# A nanobody against the helical face of AF_0947

The surface this nanobody covered was almost entirely helical. It belonged to the putative RNase AF_0947 from Archaeoglobus fulgidus, and was formed by a helix near the N-terminus, the short loop after it, and a long helical stretch toward the C-terminus. Acidic side chains were scattered among hydrophobic ones across it.

Target sequence: MRRRRYLEKLEWVEREINFATEHAMSDEVRKRAVLYSIMTAVEVVMDIVAMLVKDLGKQVEDDYTNISKLLEECVIEESEAELLRRYNGLRNAIAHHYNHLDLSKVERALTQLDELYEVAVKLVKTADKLAG

Starting nanobody: EVQLVESGGGVVQPGGSLRLSCAASGFTFSSSNMYWYRQAAGIERELIATILKGGNTYYVDSVKGRFTISRDNSENTMYLQMNSLRAEDTGLYYCARFDRGYDPKRYWGQGTLVTVSS

Computed backbone of the complex, before any changes:
């Protein structure tokens, strides 16, 4: 059942958030581990976004387009879409532009991971309502 | 049952200092991210400081350099040291805990009032 897959994704998001907030970025090893956990958490949230886009009968595209589709369908509000876009931008920066990564943005992101989790729960609950 | 009890608020002149405390019970404090919020009259609560379970601390720009968040896991207590207080710091100060799960919930204390006036 699709519901179990959504719940497994949400559990994975929580696990990565726990790891990211559990460790100080006190050295290069811990810094890379925290950054990887942030990136992974965001990737799983984008998977949830894509799964819900598909379950709404819409074509799955790139992550930014998928976020916009959820906004157009009134699944999420403007502030939630902005939050998802900021985290997706941060994930891309960690993955592709590490040498120019702005650590102040990472620090801010660490303070908002609970808000990211709340959006992920909202998406999963929306999917649950669709199923029935 | 989760309980958060703020204390240490009071009336202080501009430039003064206060130290707020948040006594926590009903959860594993050492494993929790903890937050300070403040609420000025007629405005929604705003996050001002965060201390993560791993020890990292973060502040909004308006308090950065003036406020220091800390925790004592052996006493299940979080603190906010507020220095160089300004009139705009006046408000009700809340500590908060976020509980994850399928029904995520924020827990708040009653708040402690800080008044900065001459």
């Amino acid at each position: 059942m699709r519901r179990r897959r959504y719940l497994e994704k949400l559990e994975w998001v929580e696990r990565e958030i726990n790891f990211a907030t559990e460790h100080a970025m006190s050295d290069e090893v811990r810094k890379r581990a925290v950054l990887y956990s942030i990136m992974t958490a965001v990737e799983v949230v984008m998977d949830i976004v894509a799964m819900l886009v598909k379950d709404l009968g819409k074509q799955v595209e790139d992550d930014y387009t998928n976020i916009s589709k959820l906004l157009e369908e009134c699944v999420i509000e403007e502030s939630e879409a902005e939050l998802l876009r900021r985290y997706n931008g941060l994930r891309n920066a960690i993955a592709h532009h590490y040498n120019h990564l702005d650590l102040s943005k990472v620090e801010r992101a660490l303070t908002q991971l609970d808000e990211l989790y709340e959006v992920a729960v909202k998406l999963v609950k929306t999917a649950d309502k669709l199923a029935g | 049952e989760v309980q958060l009890v703020e204390s240490g608020g009071g009336v202080v002149q501009p430039g003064g200092s206060l130290r707020l405390s948040c006594a926590a019970s009903g959860f594993t404090f050492s494993s929790s991210n903890m937050y300070w919020y403040r609420q000025a009259a007629g405005i929604e609560r705003e996050l001002i400081a965060t201390i993560l379970k791993g020890g990292n601390t973060y502040y909004v720009d308006s308090v950065k350099g003036r406020f220091t968040i800390s925790r004592d896991n052996s006493e299940n207590t979080m603190y906010l040291q507020m220095n160089s207080l300004r009139a705009e710091d006046t408000g009700l100060y809340y500590c908060a805990r976020f509980d994850r799960g399928y029904d995520p919930k924020r827990y708040w204390g009653q708040g402690t009032l800080v008044t900065v006036s001459s």

Residues are numbered sequentially along each chain, with no antibody numbering scheme. Every structure and every effect on binding was computed rather than measured.

At the start, CDR2 lay against target T21, the following loop and the stretch from E107 to T111. CDR1 reached target D114 in the middle, and CDR3 spread over target Y117, E118 and V121, out to L7 and K125. Each mutant carried one swap and was compared with the working design, the best one found up to that point.

## The CDR3 and CDR2 flanks

The first swap, P104->F, replaced a CDR3 proline that rested on target E118 and V121. It was predicted to be harmful, though with some doubt, and proline stayed. The phenylalanine added target Y117 to those contacts, and the binder's framework gained contacts too, but CDR2 lost several, including a backbone hydrogen bond from G54 to target T21. The gain at one end may have been paid for at the other.

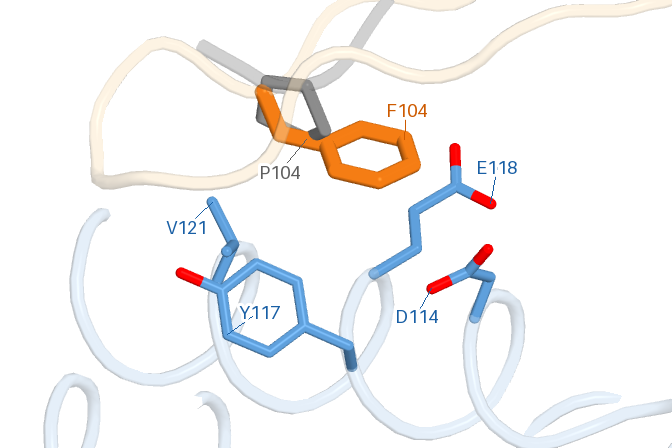
P104->F near target D114, Y117, E118 and V121, with the old side chain in gray, the new one in orange and target residues in blue. Each close-up shows one of several predicted models, with close polar atoms joined by dashes; the text follows the consensus of the predictions, so the two can differ.

In CDR2, Y58->H changed a tyrosine lying across target E107, L110 and T111. The mutant was predicted to bind more weakly. Histidine touched target R108 and T111 but no longer E107 or L110, which suggests that the smaller, more polar ring covered this patch less well.

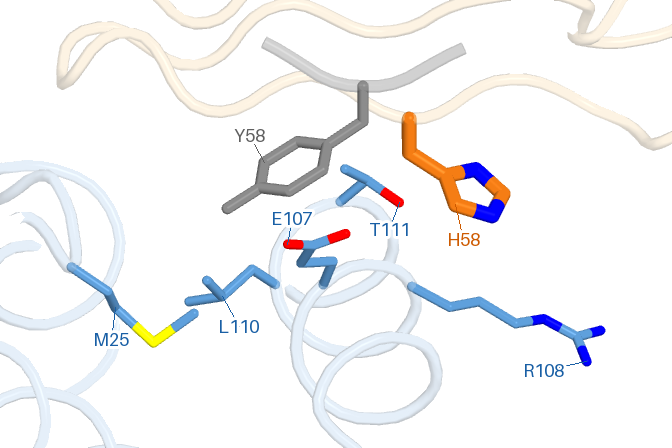
Y58->H beside target E107, R108, L110 and T111.

Y102->F took the hydroxyl from a CDR3 tyrosine that leaned on target L7 and K125 and hydrogen-bonded to K125 through its backbone. Predicted binding weakened. The ring kept both neighbours and reached target L10, but the backbone bond disappeared, as did the one between binder G54 and target T21. Extra hydrophobic contact apparently did not make up for those losses.

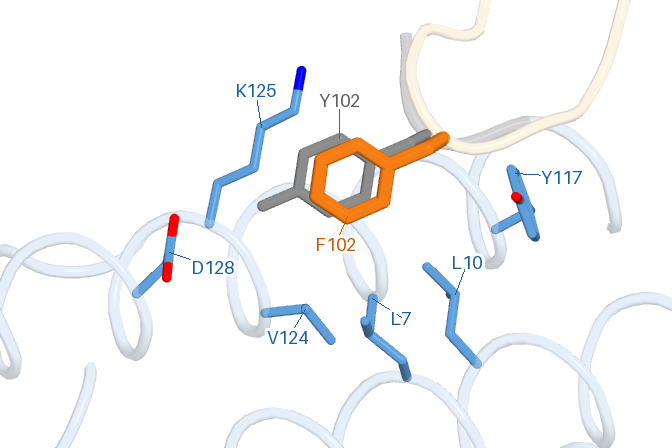
Y102->F among target L7, L10, V124, K125 and D128.

## CDR1 at the centre

Binder Y35 donated a hydrogen bond to target D114, and the next mutant carried Y35->P. This was predicted to be damaging. The nanobody settled in a different orientation, with the proline against target C74. Proline cannot make the side-chain bond and lacks the backbone NH used in strand pairing, so either loss could have contributed.

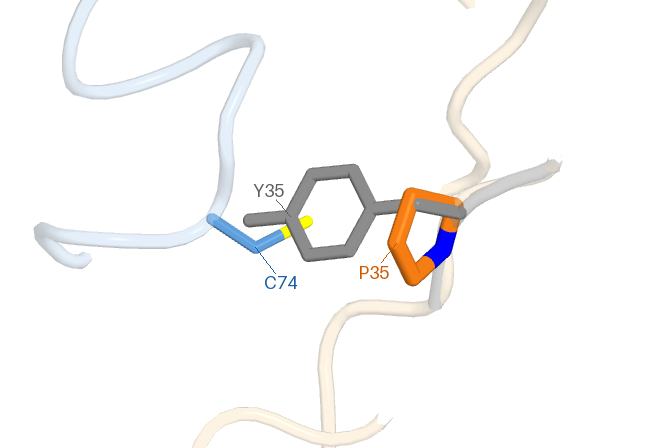
Y35->P near target C74, with the old binder laid onto the new pose.

## Along CDR3

D103->Y exchanged the aspartate that formed a salt bridge with target K125. The swap was predicted to be tolerated, with no real gain, and was not kept. Tyrosine lay against the lysine instead, while binder Y102 lost its backbone bond and binder D61 gained a salt bridge to target R108. The original charge pair seemed replaceable.

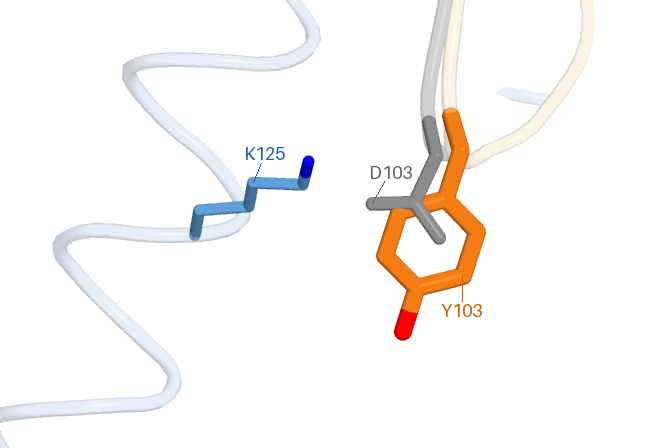
D103->Y next to target K125.

G101->R put a long, charged side chain on a glycine whose backbone hydrogen-bonded to target Y117. The prediction was for far weaker binding. No reliable placement of the nanobody emerged, so there were no new contacts to read. The loop may need glycine's small size or backbone freedom here.

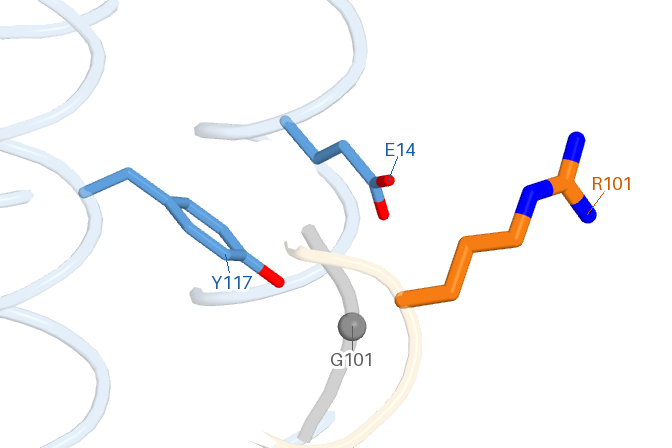
G101->R with target E14 and Y117.

P104->N returned to the proline over target E118 and V121. It was predicted to be very damaging, and again the complex could not be modelled with confidence. Asparagine plausibly gave up proline's rigidity while offering little to the hydrophobic valine.

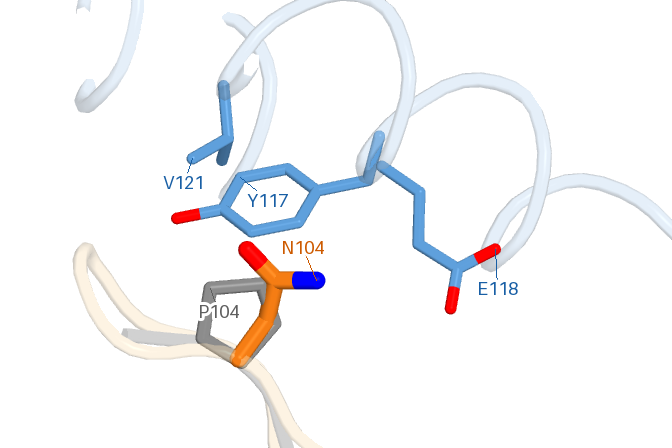
P104->N with target Y117, E118 and V121.

## CDR2 between the helices

L52->Y replaced a leucine whose only partner was target T21. This mutant was predicted to bind far more tightly and became the working design. Tyrosine kept the T21 contact and hydrogen-bonded to the backbone of target L110, bridging the two helical segments, which probably explains the gain. Contacts shifted around it: framework L47 met target T111 and Q112, while binder K53 let go of target N18 and E22, and binder G54 lost its bond to T21.

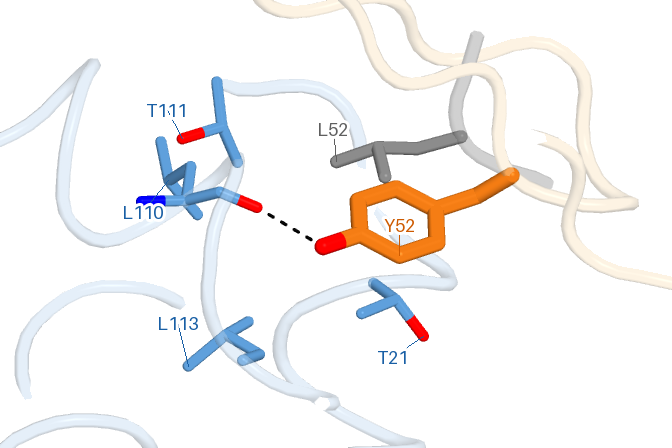
L52->Y among target T21, L110, T111 and L113.

## CDR3 and its charged neighbours

With Y52 in place, D103->G removed the side chain paired with target K125. The change was predicted to be harmless but no improvement, so aspartate stayed. Glycine only grazed the lysine, a second sign that this salt bridge contributed little, as is common for exposed ion pairs.

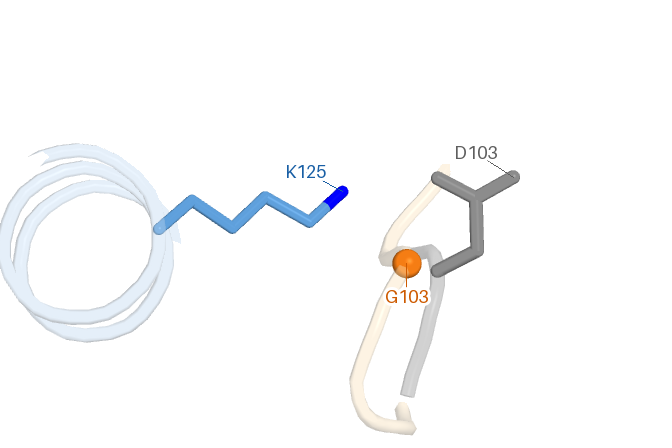
D103->G next to target K125.

Binder R100 lay against target E14 and Y117, hydrogen-bonded to N18 and formed a salt bridge with D114. R100->S left predicted binding about the same and was not adopted. Serine made just a hydrogen bond to target E14, but binder Y52 gained bonds to the backbone of target T111 and L113, and binder N33 touched target T21. Those adjustments may have offset the loss.

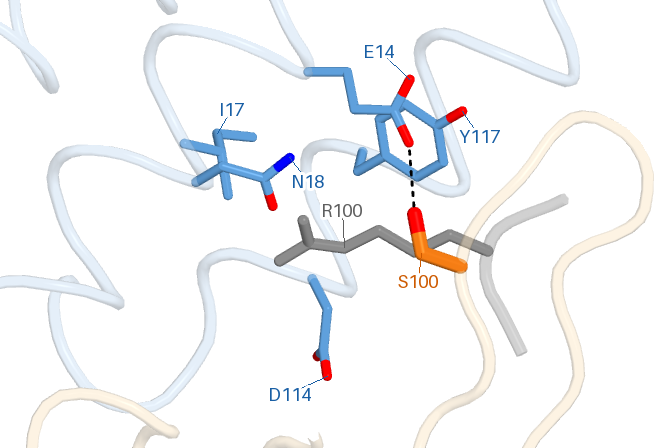
R100->S among target E14, I17, N18, D114 and Y117.

R100->K changed the same arginine, with its links to target N18 and D114, to the other strongly basic residue. It was predicted to be harmful. Lysine retained all of arginine's partners, but neighbouring G101 lost its backbone bond to target Y117. Since serine was tolerated, a disturbance of the loop is a likelier cause than any strict need for arginine.

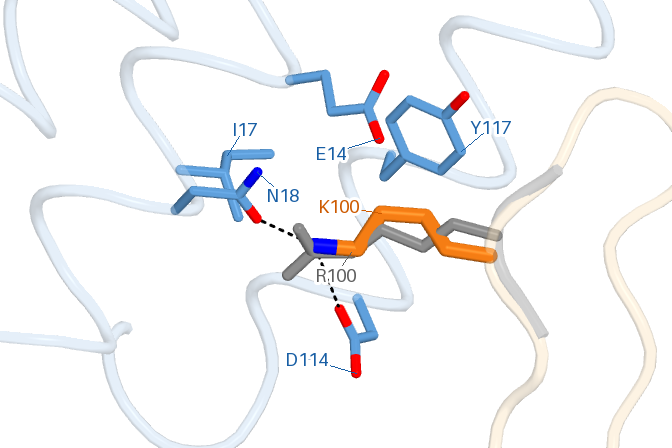
R100->K among target E14, I17, N18, D114 and Y117.

P104->F then came up again, now in the Y52 background, where the proline touched only target V121. This time it was predicted to be advantageous, and it was carried forward. The ring covered target Y117, E118 and V121, and binder Y102 gained contact with target V124 and a hydrogen bond to D128. Binder F98 gave up target Y117 and E118, and the D103 salt bridge opened. Some of the CDR2 contacts lost on the first attempt had already gone with L52->Y, so the larger ring may have cost less here.

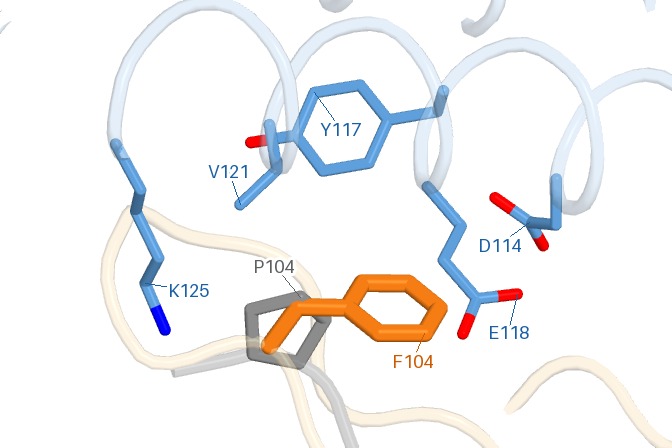
P104->F with target D114, Y117, E118, V121 and K125.

Next door, K105->R altered a residue with no lasting contact with the target. It was predicted to be slightly helpful and joined the working design. Arginine found no steady partner either, so the contacts do not explain this small gain.

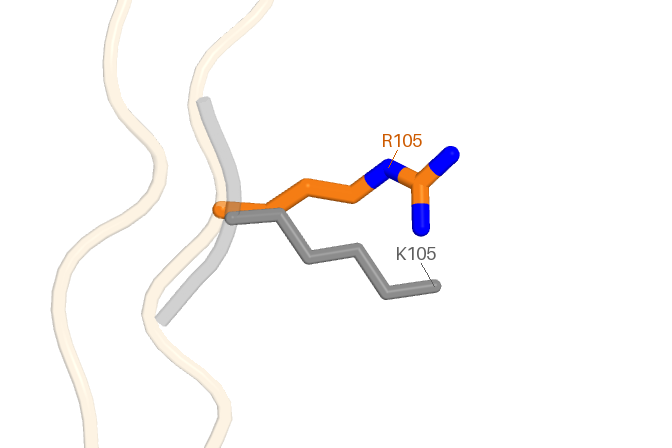
K105->R, with no target residue close enough to be drawn.

## CDR2 at the target's loop

N56->G removed a side chain from a position that hydrogen-bonded to the backbone of target T21 and H23 and rested on A24. The predicted effect was neutral, and asparagine was retained. Glycine scarcely reached A24, but new hydrogen bonds from binder N33 to target D114 and from binder Y52 to the backbone of target L113 may have compensated.

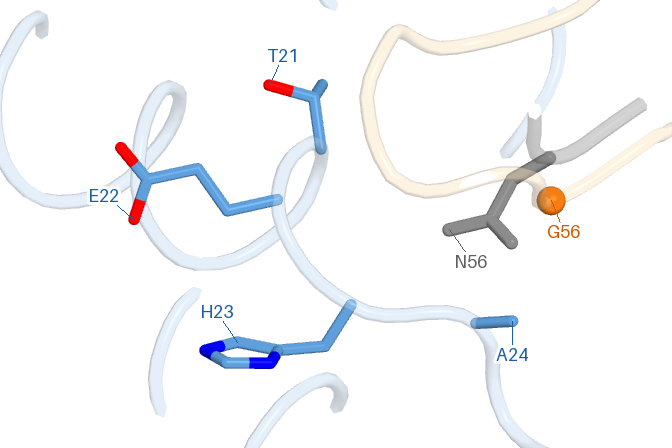
N56->G beside target T21, E22, H23 and A24.

## The tip of CDR3

G101->Y placed an aromatic ring on the glycine whose backbone bonded to target Y117. The mutant was predicted to bind far more weakly. Tyrosine found a hydrogen bond to target E14, but the Y117 bond was lost, and binder Y102 came away from target L7 and V124. Together with the arginine result, this suggests that a bulky residue here keeps the loop from seating.

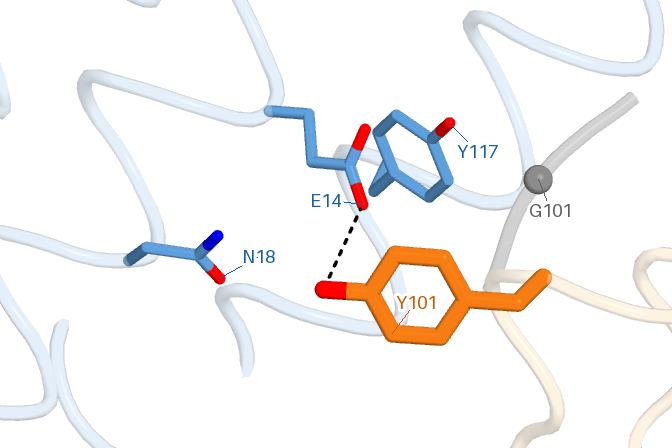
G101->Y with target E14, N18 and Y117.

Y102->F was repeated on a tyrosine that now touched target L7, V124 and K125 and hydrogen-bonded to both K125 and D128. Once more the swap was predicted to be harmful. Phenylalanine preserved everything except the D128 bond, pointing to the hydroxyl. That bond cannot be the whole explanation, because tyrosine was also preferred before it formed; the polar tip may generally suit this charged edge.

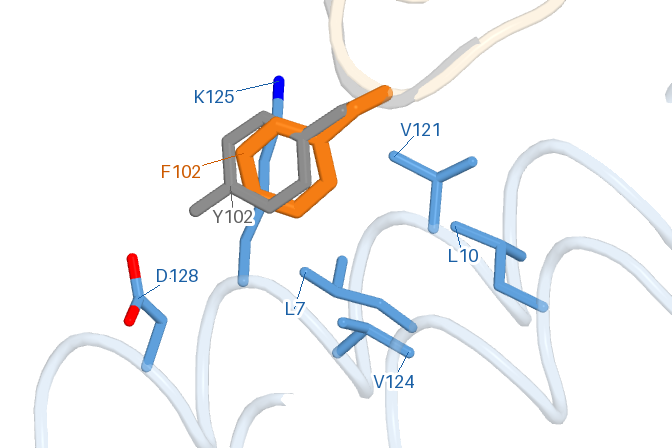
Y102->F among target L7, L10, V121, V124, K125 and D128.

## Around target D114 and L110

Y35->H changed the CDR1 tyrosine that both touched and hydrogen-bonded to target D114. Tighter binding was predicted, and histidine entered the working design. It kept both interactions, while binder N33 gained its own bond to D114 and binder F98 reached target E115. Unlike proline, the smaller ring preserved the polar contact, and it may have let its neighbours draw closer.

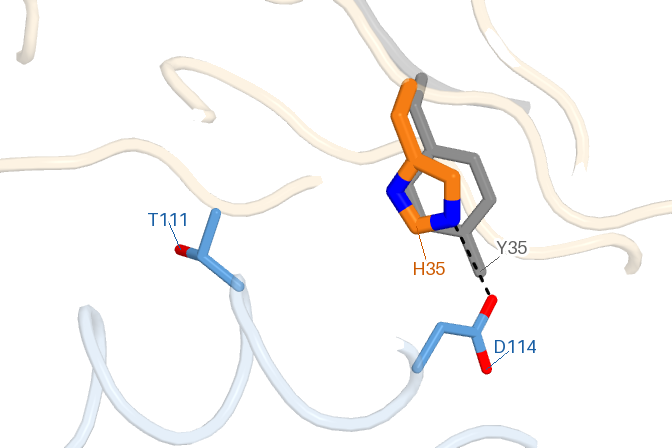
Y35->H beside target T111 and D114.

Y52->L restored the original leucine in place of the tyrosine that lay on target T21 and L110 and bonded to the L110 backbone. The reversal was predicted to be severely damaging, and tyrosine stayed. No dependable binding geometry was found, suggesting that the later swaps had not relieved the interface of its reliance on this bridge.

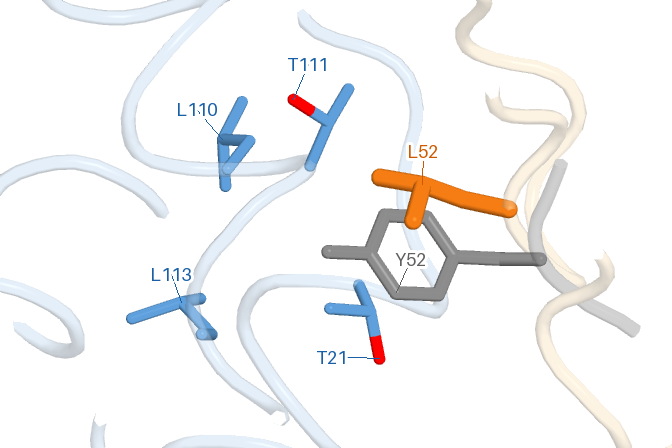
Y52->L with target T21, L110, T111 and L113.

## The whole interface

The best design carried L52->Y, P104->F, K105->R and Y35->H. Its complex was modelled with confidence, and it was predicted to bind far more tightly than the starting nanobody.

Final sequence: EVQLVESGGGVVQPGGSLRLSCAASGFTFSSSNMHWYRQAAGIERELIATIYKGGNTYYVDSVKGRFTISRDNSENTMYLQMNSLRAEDTGLYYCARFDRGYDFRRYWGQGTLVTVSS

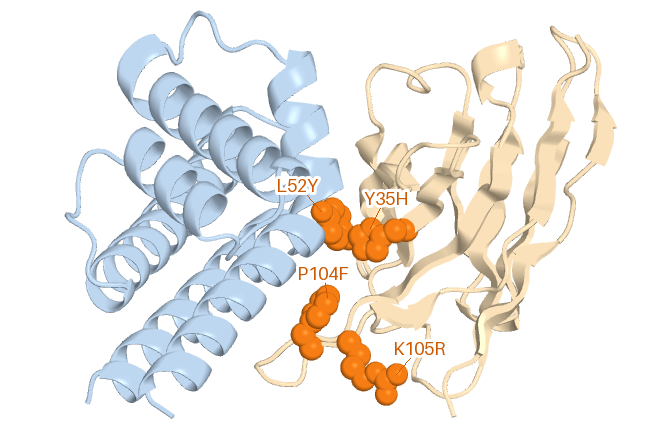
The final complex, with the target in pale blue, the binder in pale orange and the side chains that differ from the start as orange spheres.

Above all, the predictions favored tyrosine at binder position 52, long enough to span target T21 and L110 and able to hydrogen-bond to the backbone. Nearby, they preferred tyrosine to histidine at 58, over target E107, L110 and T111. At the centre, they favored hydrogen-bonding partners for target D114, with histidine the best residue tried at 35. In CDR3, they favored glycine at 101, tyrosine with its hydroxyl at 102, and phenylalanine at 104 over target Y117 and V121, although that ring helped only once Y52 was present.

Binder positions 56 and 103 tolerated losing their side chains, arginine at 105 gave a small unexplained benefit, and 100 accepted serine, so a visible polar contact was not necessarily an important one. The predictions argued against bulky residues at 101, proline at 35, asparagine at 104, lysine at 100, phenylalanine at 102 and a return to leucine at 52.